How do you cover a patch of leucines and aromatic rings while satisfying the charges and exposed backbone around it? That is the problem this site poses for a 91-residue minibinder.

Our target is a bacterial glutamine amidotransferase domain-containing protein: MRKSLRVGVIGDYNPASRFHAATNTALGHAADALALAVDVEWLPTPALAEDGYEAVLIPFDALWCAPGSPYQSMAGALQAIQFARERGRPFFGT

Our starting binder is: VDDEDVRELLRLARELAREGDDERQGYLMARLDELQLRAGLFEPTPRELREFARDALRFVELRPSGSPAAERIRRRLARRYAEVAERRARR

Every structure is predicted, and every outcome is a computed assessment of the interface, not a measurement. Changes are always in the binder, and the residues they touch are the target's. Each candidate builds on the best design so far.

We begin with D22P+D33A, in helix 2. D22 has no stable contact, while D33 forms a salt bridge with R85. Predicted binding is stronger, and both changes stay. P22 remains off the interface, binder A33 rests against F91, and binder E34 takes over the bridge. Position 33 may suit a nonpolar group, though the proline could also contribute.

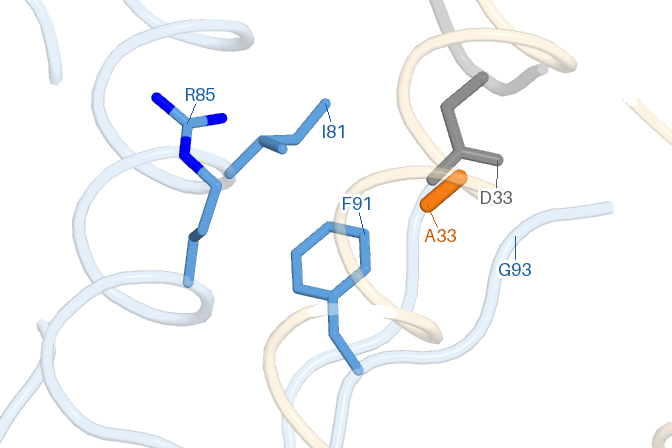
D33A beside target I81, R85, F91 and G93, with the old side chain gray, the new orange and the target's residues blue. Each close-up shows one of several predicted models, with close polar atoms joined by dashes; only those that persist from model to model count as bonds in the text.

Next, M29W replaces a helix 2 methionine lying against F92. Predicted affinity holds level, so methionine stays. The tryptophan only grazes F91, and binder E34 loses its bridge, perhaps offset by new packing elsewhere.

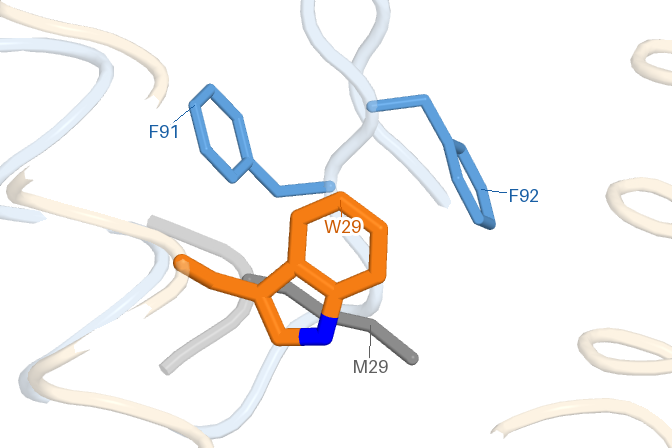
M29W with target F91 and F92.

In E34I+L57M, the glutamate touches I81 and pairs with R85, while the helix 3 leucine meets target L27 and A30. This candidate ranks far lower. It has no reliable pose, so contacts cannot explain why.

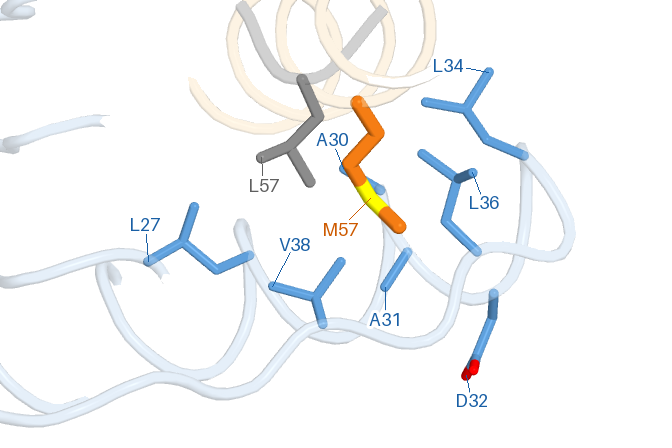
L57M laid onto the earlier pose, near target L27, A30, A31 and V38.

P64R changes a helix 3 proline with no lasting contact. Predicted affinity rises, and we keep it. The arginine hydrogen-bonds to the backbone of K3 and S4, lies against L5 and pairs with D61. Its length and charge apparently reach partners that proline cannot.

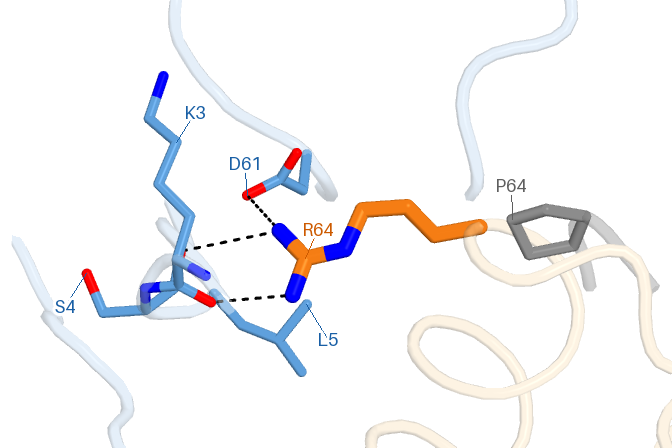
P64R with target K3, S4, L5 and D61.

Now take L57F+Y81E. L57 sits among target L27, A30, A31 and V38, and Y81, in helix 4, hydrogen-bonds to the G93 backbone. The pair scores below the best design so far. Phenylalanine additionally reaches L5 and V7, but the G93 bond and binder E34's bridge disappear, possibly outweighing that packing.

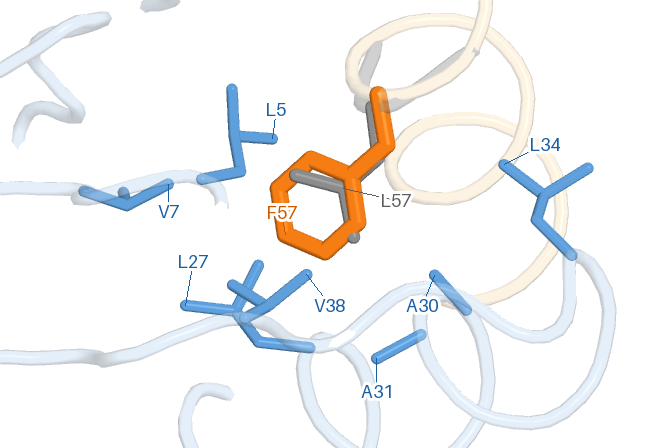
L57F among target L5, V7, L27, A30, A31 and V38.

A56V enlarges a helix 3 alanine facing W64 and F92. The ranking hardly moves, and alanine stays. Valine keeps both partners, while gains and losses among its neighbors seem to cancel.

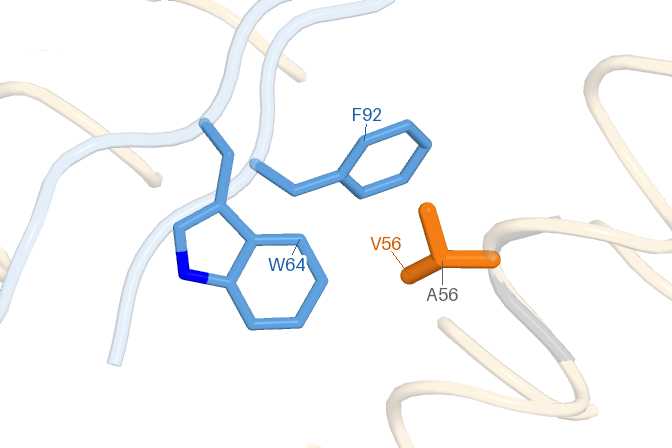
A56V with target W64 and F92.

In R31K+A33V+L49I, R31 skims R85, binder A33 touches F91, and L49 in helix 3 meets A22, A26 and T94. Predicted binding is essentially unchanged, so none is kept. K31 settles against R85 and V33 adds C65, F92 and G93, but I49 retains only A22, perhaps an even trade.

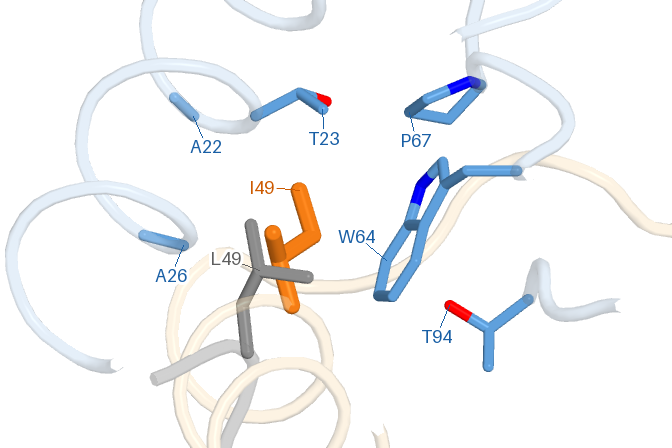
L49I near target A22, A26 and T94.

E23Q+V60M alters a helix 2 glutamate grazing G88 and a helix 3 valine surrounded by L5, D61, A62, P90 and F92. It ranks about level and is set aside. Methionine keeps those partners, and Q23 bonds to the E86 and R87 backbone, possibly balancing polar contacts lost by binder R63 and R64.

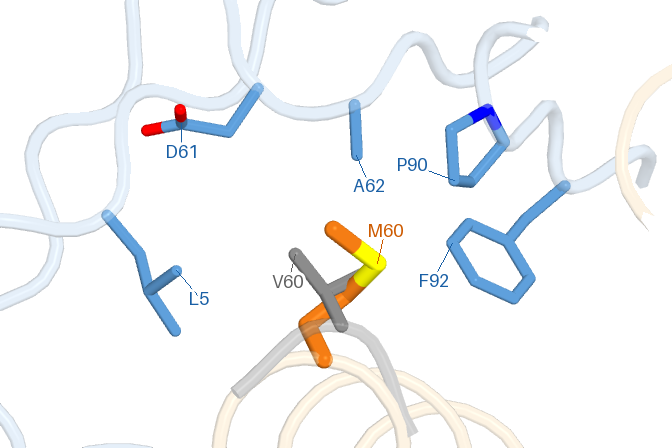
V60M among target L5, D61, A62, P90 and F92.

A30R replaces a helix 2 alanine resting on R85. Predicted affinity is much the same, so we retain alanine. The arginine still lies against R85, and its flexibility may soften the repulsion between like charges.

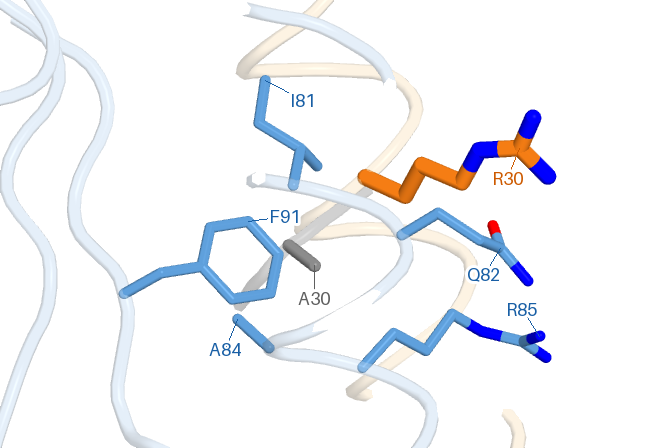
A30R near target I81, A84 and R85.

With S65P+Y81L, we change a helix 3 serine lacking stable contacts and the tyrosine bonded to G93. Predicted binding is weaker. Neither new residue engages the target, and binder E34's bridge goes. Lost contacts or proline straining the helix could be responsible.

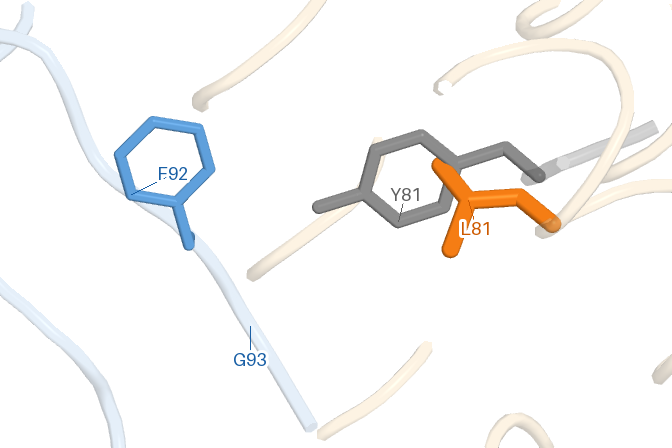
Y81L with target F92 and G93.

R50L+A53L+Y81L combines that tyrosine change with two in helix 3, where R50 skims A26 and H29, and A53 meets A26 and L27. Predicted affinity falls sharply. L50 contacts target A26, H29 and A30, L53 adds W64, and L81 again sits apart. Bulk at position 53 may disturb how the helix seats, but nothing isolates it.

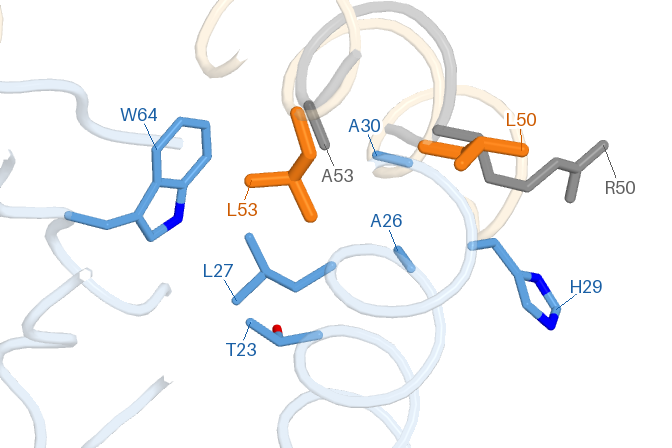
A53L and R50L near target A26, L27, H29, A30 and W64.

E34I+L57E revisits the glutamate paired with R85 and the leucine among target L27, A30, A31 and V38. It scores far below the best design so far, without a trustworthy pose. Burying a charge is plausibly costly, although both candidates lacking a pose share E34I.

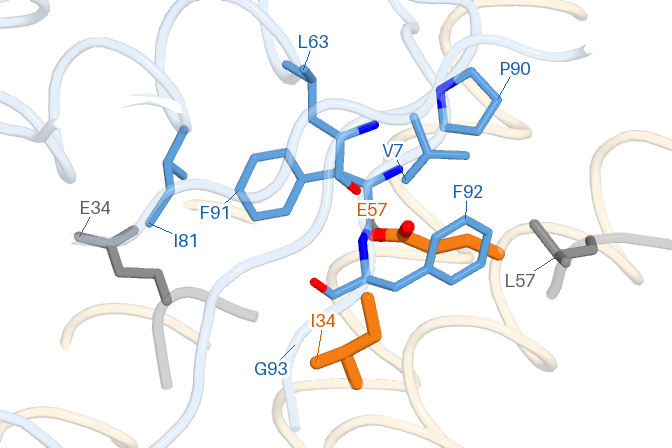
L57E and E34I laid onto the earlier pose, with target V7, L63, I81, F91 and F92.

Consider Y27E+R31L+F42V. In helix 2, Y27 leans on R85 and R31 brushes it, while loop residue F42 covers T94. This candidate is predicted to bind more weakly. E27 loses contact, L31 and V42 scarcely reach their partners, and binder E34's bridge breaks. Thinner coverage of R85 and T94 is a likely cause.

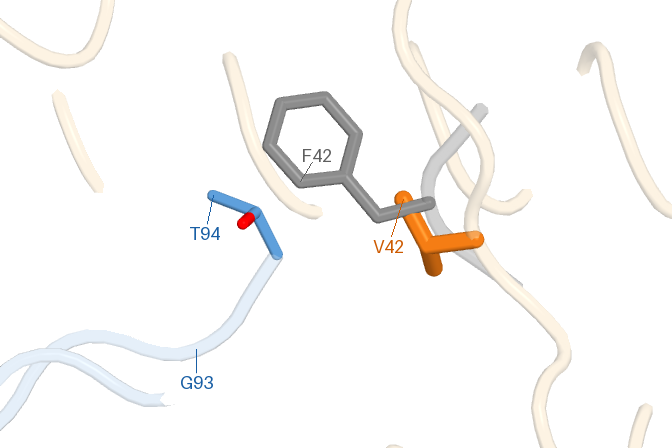
F42V with target G93 and T94.

In E23D+R54Y+F59Y, E23 grazes G88, while R54 and F59 in helix 3 touch L34 and P90 respectively. Predicted binding is much stronger, and all three carry forward. Y54 spans target A33 and L34, Y59 keeps P90, and D23 stays peripheral. A ring may suit that nonpolar helix surface, but these modest shifts do not fully explain the gain, which comes even as binder Y81 loses its hydrogen bond.

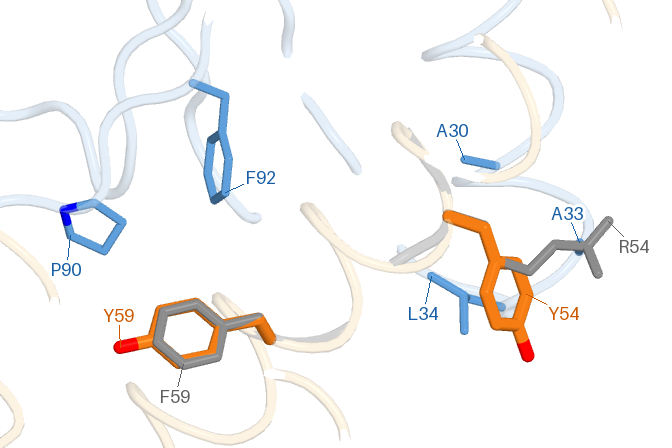
R54Y and F59Y near target A33, L34, P90 and F92.

G26N+L37V+E61M spans helices 2 and 3. G26 skims A84, G88 and R89, L37 meets Y71 and M74, and E61 touches L36. The candidate ranks lower. Yet V37 adds target A77 and L78, and M61 adds K3 and L5, while N26 makes only glancing contact. Binder Y27 and R31 leave R85, which may matter more.

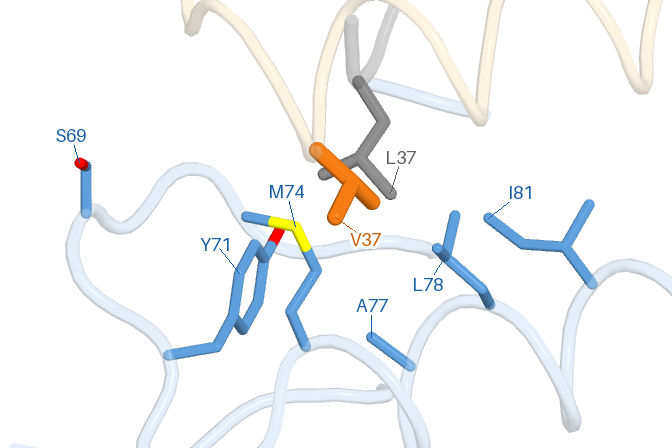
L37V near target Y71, M74, A77 and L78.

In Q36S+A56W+R58S, Q36 in helix 2 bonds to the T94 backbone, A56 faces W64 and F92, and R58 lies along L34. Predicted affinity falls steeply. The serines largely abandon their partners, while tryptophan reaches further, to residues including V7, L27 and L63. Crowding, lost contacts or both could explain it.

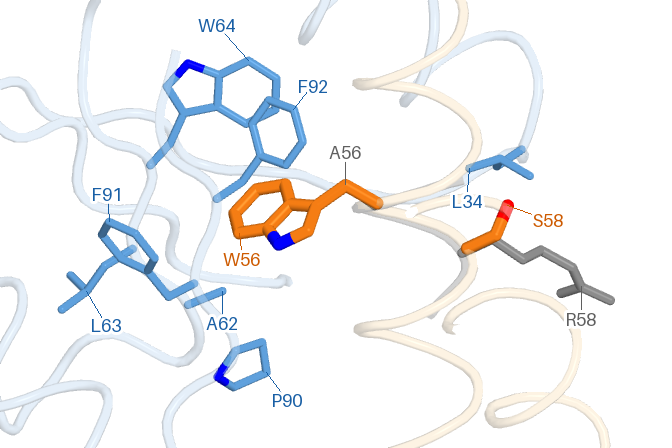
A56W and R58S near target L34, L63, W64 and F92.

The best design overall carries D22P+E23D+D33A+R54Y+F59Y+P64R and ranks far higher than the start: VDDEDVRELLRLARELAREGDPDRQGYLMARLAELQLRAGLFEPTPRELREFAYDALRYVELRRSGSPAAERIRRRLARRYAEVAERRARR

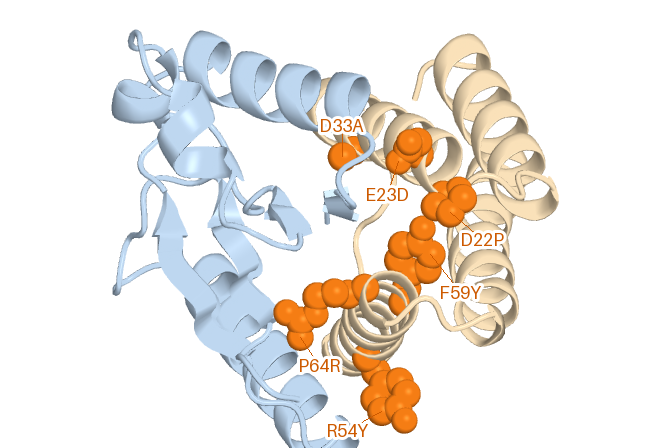
The final complex, with the target pale blue, the binder pale orange and side chains differing from the start as orange spheres.

So what does this target want? The predictions favor a nonpolar face on binder helix 3: L49, F52 and L57, small residues at 53 and 56, and valine or methionine at 60. Around it, they favor arginine at 64 for target backbone and D61, the only gain isolated to one change, and tyrosines at 54 and 59, tested together with E23D. On helix 2, they favor a small nonpolar residue at 33 against F91, Y27 and E34 beside R85, and Q36 reaching T94.

They disfavor combinations that replace binder E34, L57 or Y81, or put large side chains at 53 or 56, although individual blame remains uncertain. Touching more of this target does not by itself strengthen predicted binding.